# A helical minibinder against a DUF397 domain-containing protein

The starting design was a 70-residue minibinder that laid two helices against its target, a DUF397 domain-containing protein from Actinomycetes. All structures here were computed, and the binding outcomes were predicted from them rather than measured.

Target sequence: MATTAKYRPHARGWFTSSRSNNGNQCVEVRFDGDAVLIRDSKYRRNPANRPDEEPVITVTAREWTVFIDSLTERGPATSVLTVHTAEDGHIRLGHGATTLVYTPQEWAAFRAGAIVGEFDRIALPA

Starting binder sequence: SLEMVIAAAKLLPQSIEDYYEFRRHVRRHPHEYDPEEARETLREMRRIIRRKIRVLRRLIREEIERQRQQ

This is the structural model for those sequences.
Amino acid sequence: MATTAKYRPHARGWFTSSRSNNGNQCVEVRFDGDAVLIRDSKYRRNPANRPDEEPVITVTAREWTVFIDSLTERGPATSVLTVHTAEDGHIRLGHGATTLVYTPQEWAAFRAGAIVGEFDRIALPA
Amino acid sequence: SLEMVIAAAKLLPQSIEDYYEFRRHVRRHPHEYDPEEARETLREMRRIIRRKIRVLRRLIREEIERQRQQ
């Protein structure tokens, strides 16, 4: 078995929850080395948006783990990723100066995936 | 939902296999890892396995209750 390659999660591209519909309206996640990147699939669907200005949230694997735990176990809520439900029901995911906005449906699919473990990430030593 | 129970039940064994495969890899390649970082990684893998067990139990309990109400 090629055990070394299987422990290197950064080899994957962008992915979404298995409960997301076709990837057109979804939370997109990428594991890249020790980083976890998050973006909004809707950004690229609007032709007025400039590709080189696409907002991407980047956090560490440790920060991601804290966030995923908070979504799945309703444990301690301290995370560098902030989640705010706006009055219109949309979810604002924030990190630093970056905010991504998701519909309730997109967020529900992401949250369901997180709960079952689809987004678990372990920071491997260098 | 039953779909979530099935998904969680499939992902748990994968996490257990990942733990033992990484543990084996670290033992075979001791000079490739800082020992403290490797131990911390293994602890985190066990913590994730325990969380997945708790989640699976919760999802099963919730699904039984949902079916009972139907």

On the binder's first helix, M4, A7, A8 and L11 gathered around target V116, E3 paired with target R19, and D18, E21 and F22 lay against target Y7. On the second helix, M45 and I48 covered target I122, while R47, R51, K52 and R54 faced an acidic patch formed by target D69, E73 and D120. This design was the first reference, meaning the best design so far, on which each trial was built and against which it was judged.

## Trial 1: M4I/E21I

M4I/E21I versus the reference: far weaker predicted binding. Binder M4 had rested on target A112, I115 and V116, and binder E21 had made a backbone hydrogen bond with target Y7. The variant could not be placed reliably on the target. Branched isoleucine may have fitted the hydrophobic patch less well than flexible methionine, although the two mutations were not separated.

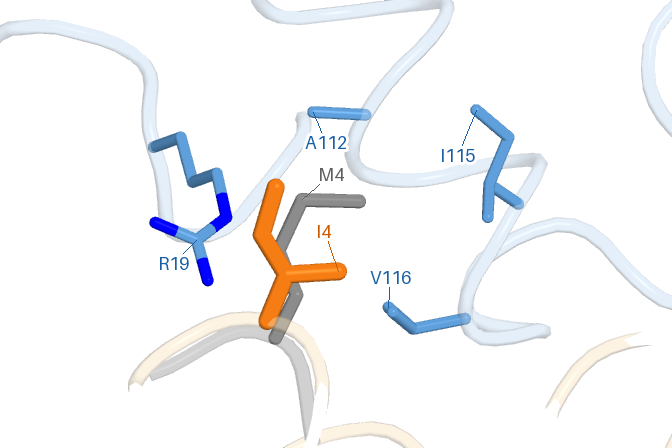
M4I beside target A112, I115 and V116, with the old side chain in gray, the new one in orange and target residues in blue. Throughout, dashed lines are the polar contacts of just the one model drawn; some don't hold up in repeat predictions, and the text doesn't count them.

## Trial 2: E37L/R51L

The E37L/R51L variant was expected to bind far less tightly than the reference. Binder E37 had touched target P125, while binder R51 had formed salt bridges with target D69 and D120 and a hydrogen bond with target T72. No dependable arrangement emerged afterward. Leucine offers neither charge nor side-chain hydrogen bonds, so losing R51 was a plausible cause, though E37L may have contributed.

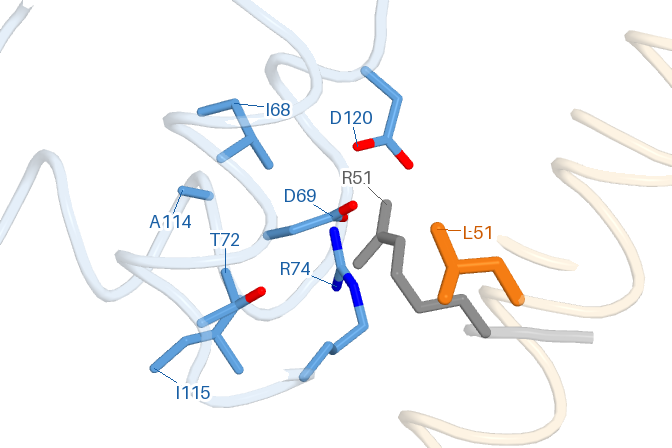
R51L among target D69, T72, I115 and D120.

## Trial 3: E3L/E21Q/F22Y

Carrying E3L/E21Q/F22Y, the design was predicted to be a weaker binder than the reference. Binder L3 gave up the salt bridge to target R19, and binder Q21 found no lasting partner. Binder F22 had nestled against target Y7, L124 and P125, whereas tyrosine only grazed Y7, perhaps because its hydroxyl suited that nonpolar site poorly. Packing also lapsed between binder L11, T41 and K52 and target E118, P125 and D120, respectively, suggesting a general loosening.

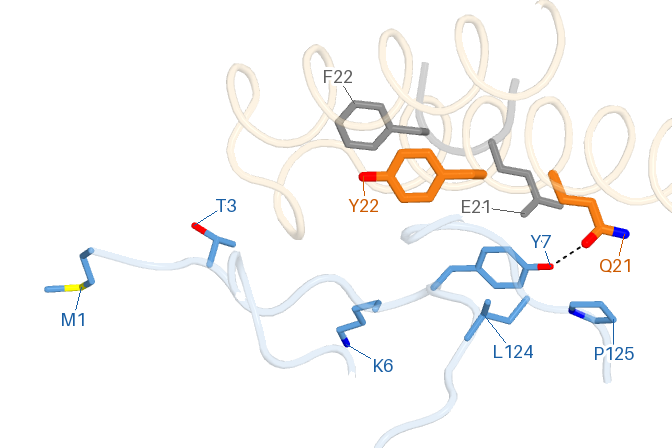
F22Y and E21Q near target Y7, L124 and P125.

## Trial 4: R47Y/R54A/L59N

Consider R47Y/R54A/L59N, which greatly worsened predicted binding. Binder R47 and R54 had formed salt bridges with target D69 and E73, respectively, while binder L59 had only brushed target V116. The variant's position on the target was uncertain. Removing two positive charges opposite the acidic patch probably mattered, but no mutation could be blamed individually.

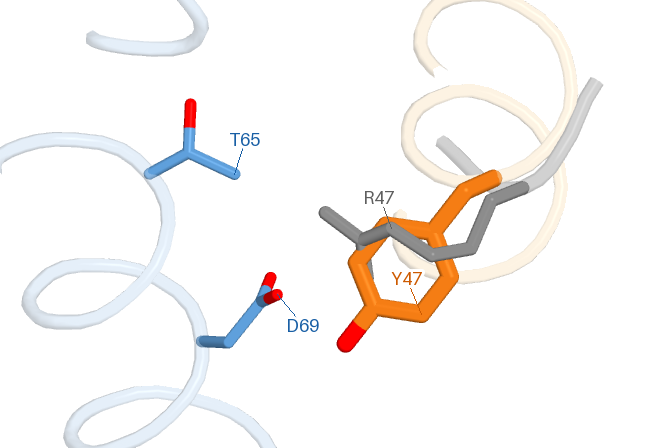
R47Y near target T65 and D69, with the variant laid onto the reference's pose.

## Trial 5: A7V

It seemed from the prediction that A7V left affinity for the target lower. Binder A7 had sat against target V116, and with valine there the model gave no trustworthy complex. Although valine is more hydrophobic, its extra methyl groups may have crowded a close fit, and it also favors helices less than alanine does.

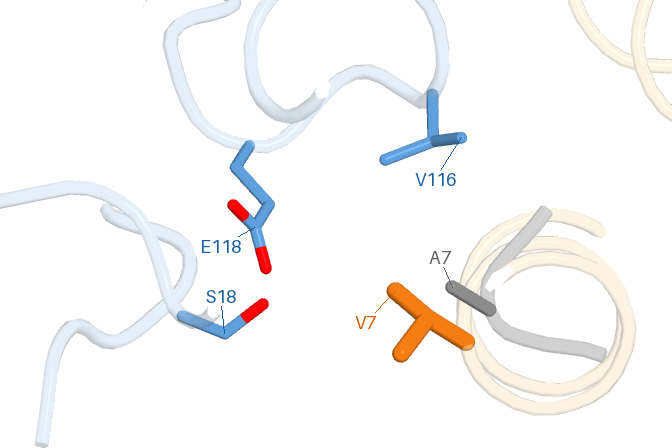
A7V beside target S18, V116 and E118.

## Trial 6: E3N/L11F/R51E

With E3N/L11F/R51E on the binder, computed affinity decreased sharply relative to the reference. Binder E3 had paired with target R19, and binder L11 had lain across target V116, G117 and E118. The new contacts could not be established. R51E reversed the charge facing target D69 and D120, making repulsion a reasonable explanation, though the other mutations may have added to the loss.

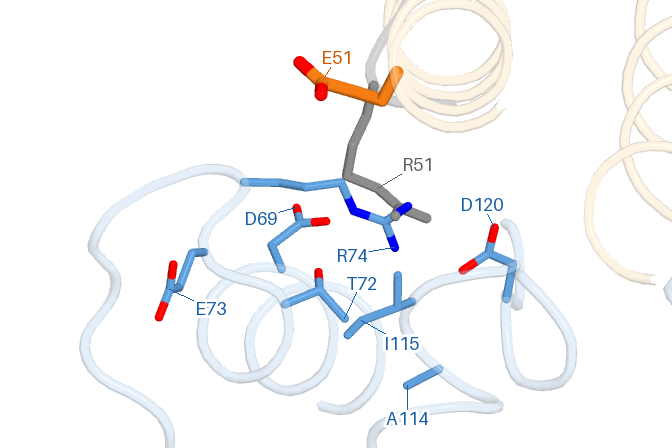
R51E among target D69, T72, E73 and D120.

## Trial 7: A8K/R51L/V55F

A8K/R51L/V55F versus the reference: much weaker in the model. Binder A8 had contacted target V116, binder V55 had contacted target I115, and the variant found no well-defined placement. Besides removing the salt bridges of binder R51, these mutations put a long charged chain and a bulky ring where small nonpolar groups had fitted. Any of them could have been costly.

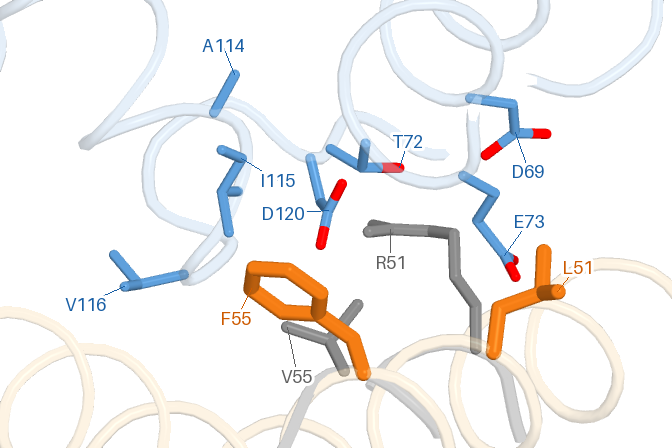
R51L and V55F near target D69, I115 and D120, with the variant superimposed on the reference's pose.

## Trial 8: E3K/M4A/E37K

The E3K/M4A/E37K variant was predicted to hold the target far less tightly than the reference did. Binder E3 had paired with target R19, binder M4 had covered the patch around target I115, and binder E37 had touched target P125. With no reliable complex to inspect, the causes remained inferences: lysine at position 3 may have repelled target R19, and alanine was probably too short to replace methionine.

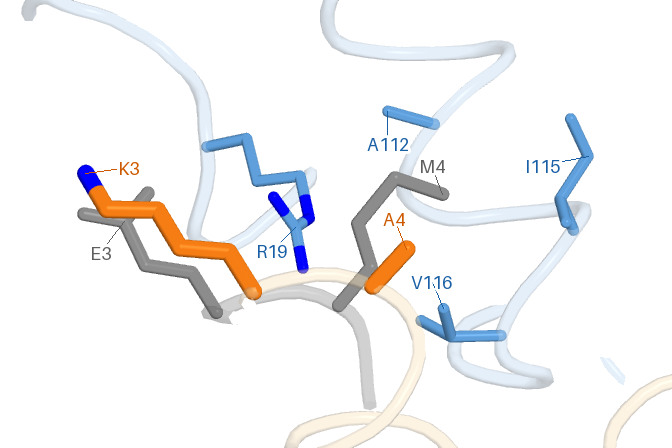
M4A and E3K beside target R19, A112, I115 and V116.

## Trial 9: Y33W/R47K/I48V

Carrying Y33W/R47K/I48V, the design was modelled as a far weaker binder than the reference. Binder Y33, R47 and I48 had engaged target P125, D69 and I122, respectively, and their replacements could not be located with confidence. Each mutation preserved chemical class while changing size or reach, which suggested that shape mattered, but the contacts did not explain so large a loss.

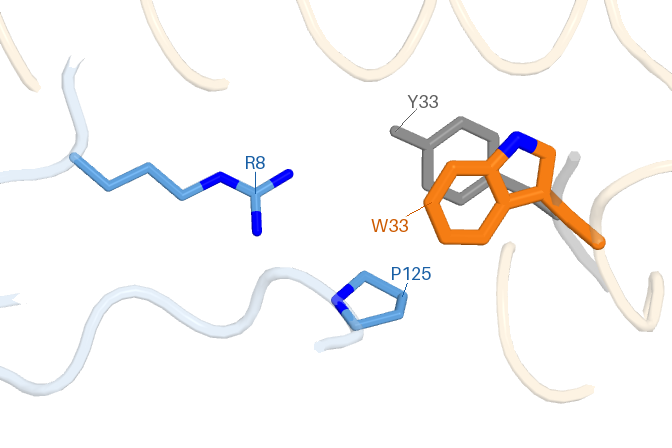
Y33W near target R8 and P125.

## Trial 10: R58H

Consider R58H, which worsened computed binding severely. Binder R58 had hydrogen-bonded to the backbone of target T72, and the histidine variant had no convincing binding mode. Histidine is shorter and usually neutral, so it probably could neither reach that backbone nor complement the acidic surface nearby.

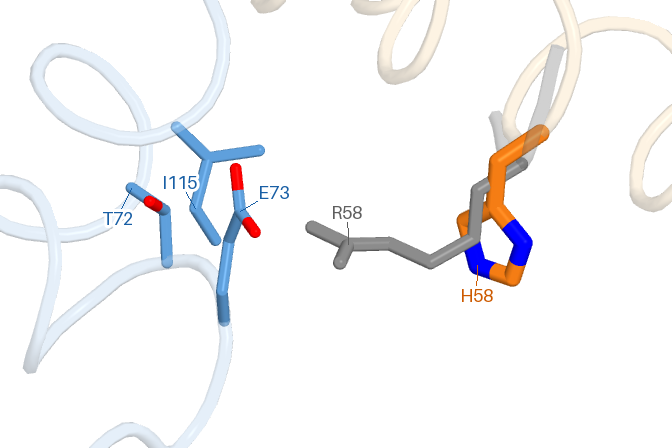
R58H beside target T72, E73 and I115.

## Trial 11: E21D

It appeared that E21D left predicted affinity about where it was. Binder D21 traded the contacts with target Y7 for a salt bridge to target K6. Elsewhere, binder M45 gained contact with target Y7, binder R58 came close to the like-charged target R74, and binder K52 lost its packing against target D120. Gains and losses may have cancelled, and the mutation was not kept.

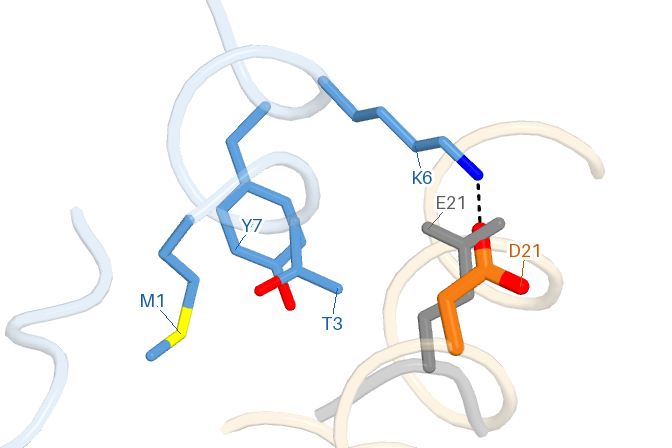
E21D near target K6 and Y7.

## Trial 12: K52S

With K52S on the binder, expected affinity decreased relative to the reference. Binder K52 had lain against target D120 and formed a salt bridge with it, whereas short, neutral serine scarcely reached it. A new contact between binder Y33 and target T4 did not compensate. Because the packing had been lost without net cost in trial 11, the charge pairing was probably the more valuable part.

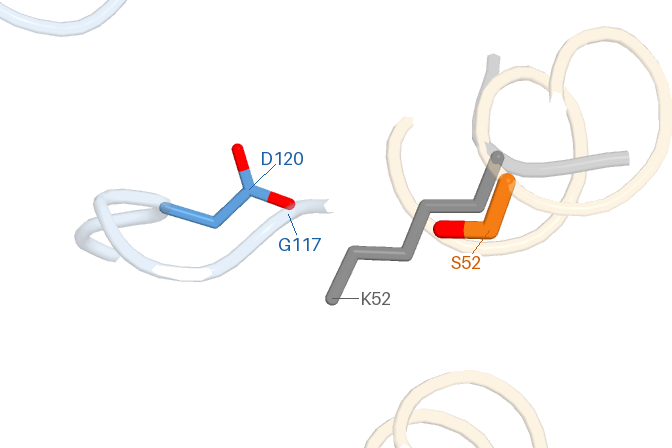
K52S beside target G117 and D120.

## Trial 13: E21H

E21H versus the reference: roughly equivalent predicted binding. Binder H21 let go of target Y7 without finding another stable partner, and binder K52 again lost its packing against target D120. Together with E21D, this suggested that position 21 contributed little, making M4I the likelier cause of the loss in trial 1. The starting design remained the reference.

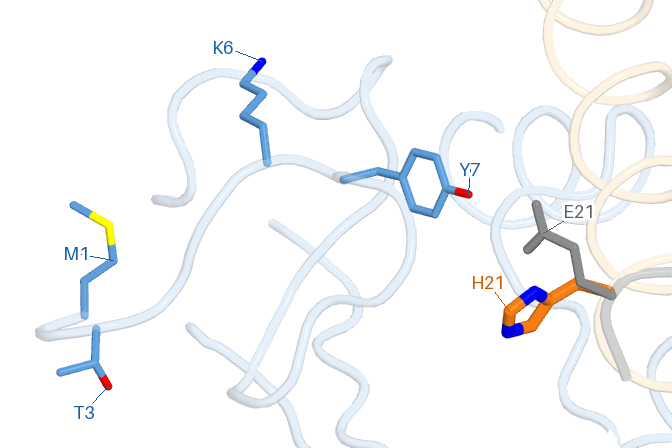
E21H near target K6 and Y7.

## Trial 14: L11Y/E44V

The L11Y/E44V variant was expected to bind more tightly than the reference. Binder Y11 kept leucine's contacts with target G117 and E118, though not with V116. Binder E44 had only skimmed target T65, whereas valine settled against target I122. Either an aromatic ring lying over the target's loop or the added hydrophobic contact could have helped. Both mutations passed into the new reference.

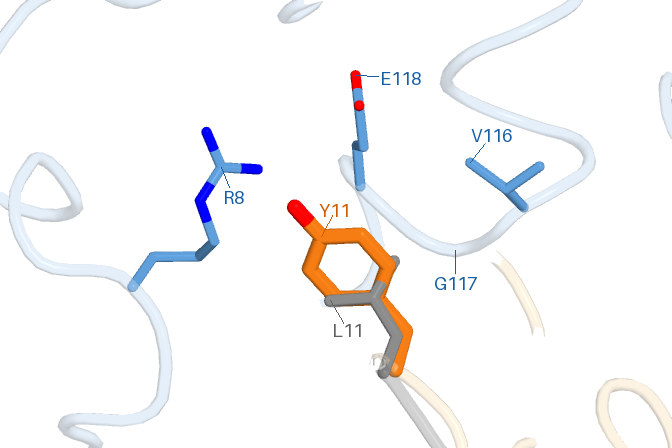
L11Y beside target V116, G117 and E118.

## Trial 15: M45S

Carrying M45S, the design was predicted to be a stronger binder than the reference. By this stage binder M45 made only marginal contact with target I122 and L124, and serine retained a faint touch on I122. These contacts did not explain the gain, although removing a bulky, little-used side chain may have let its neighbors settle. M45S was carried forward.

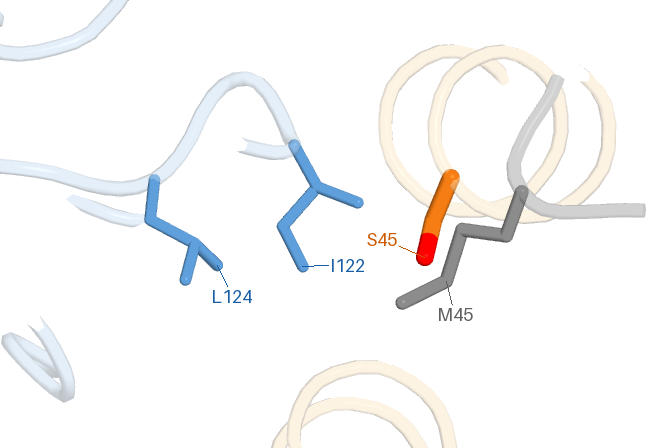
M45S near target I122 and L124.

## Trial 16: S15A/V44E/K52R

Consider S15A/V44E/K52R, which improved predicted binding. Binder A15 lightly touched target I122, where serine had lacked a consistent partner. Binder V44, which in the reference leaned on target R62, reverted to glutamate and hydrogen-bonded to target T65. Binder R52 preserved lysine's interactions, including the salt bridge to target D120 and a hydrogen bond to the backbone of target G117.

Elsewhere, binder D18, E21 and F22 gained packing against target L124, P125 and A5, respectively, while binder E40 lost its salt bridge to target R62. The benefit may have come from this wider adjustment and could not be assigned to one mutation. All three were kept.

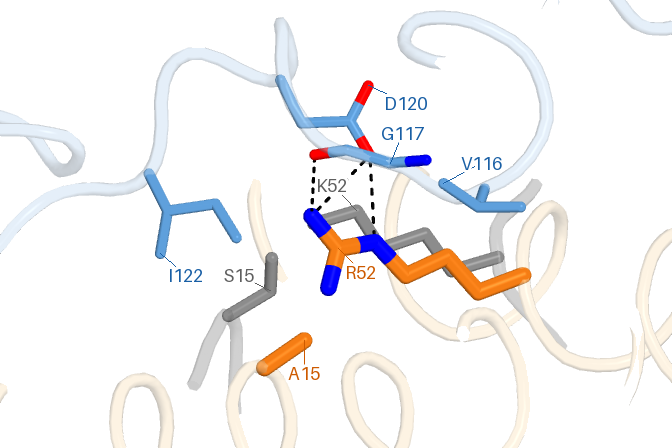
K52R and S15A near target G117, D120 and I122.

## The final design

The best design was that of trial 16, which differed from the start by L11Y/S15A/M45S/K52R. It was predicted to bind far better than the starting design, and its interface was modelled with confidence.

Final binder sequence: SLEMVIAAAKYLPQAIEDYYEFRRHVRRHPHEYDPEEARETLRESRRIIRRRIRVLRRLIREEIERQRQQ

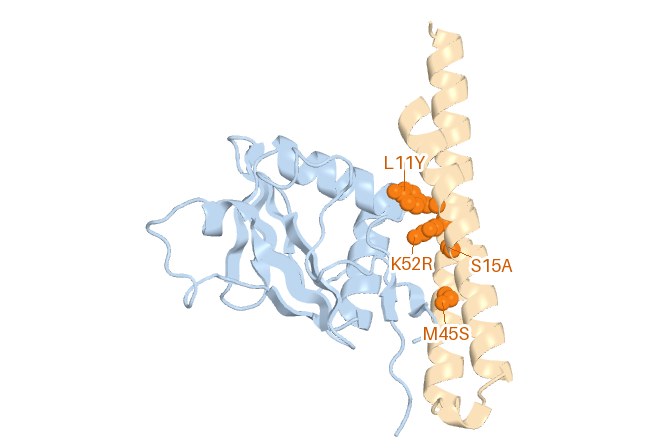
The whole final complex, with the target in pale blue, the binder in pale orange and the side chains that differ from the start as orange spheres.

## What this target wants from a binder

The predictions favored long, positively charged side chains on the binder's second helix. Binder R51, R52 and R54 complemented target D69, E73 and D120, while binder R58 reached the backbone of target T72. Single mutations supported this preference at positions 52 and 58; the evidence for 51 and 54 came from combinations.

They also favored closely fitted nonpolar groups: binder M4, A7, A8 and V55 around target I115 and V116, binder I48 on target I122, and binder F22 against target L124 and P125. Binder E3 supplied an acidic partner for target R19. The best design added small residues at binder positions 15 and 45 and a tyrosine at 11, which in the final complex touched target V116 and hydrogen-bonded to target E118. Binder position 21 tolerated aspartate or histidine, and position 44 appeared in improved designs as either valine or glutamate.

The predictions disfavored valine at binder position 7 and short, uncharged replacements at 52 or 58. Less directly, they argued against removing or reversing the charge at 51, replacing the methionine at 4, and placing bulk or charge at the binder's small hydrophobic contacts with target I115 and V116.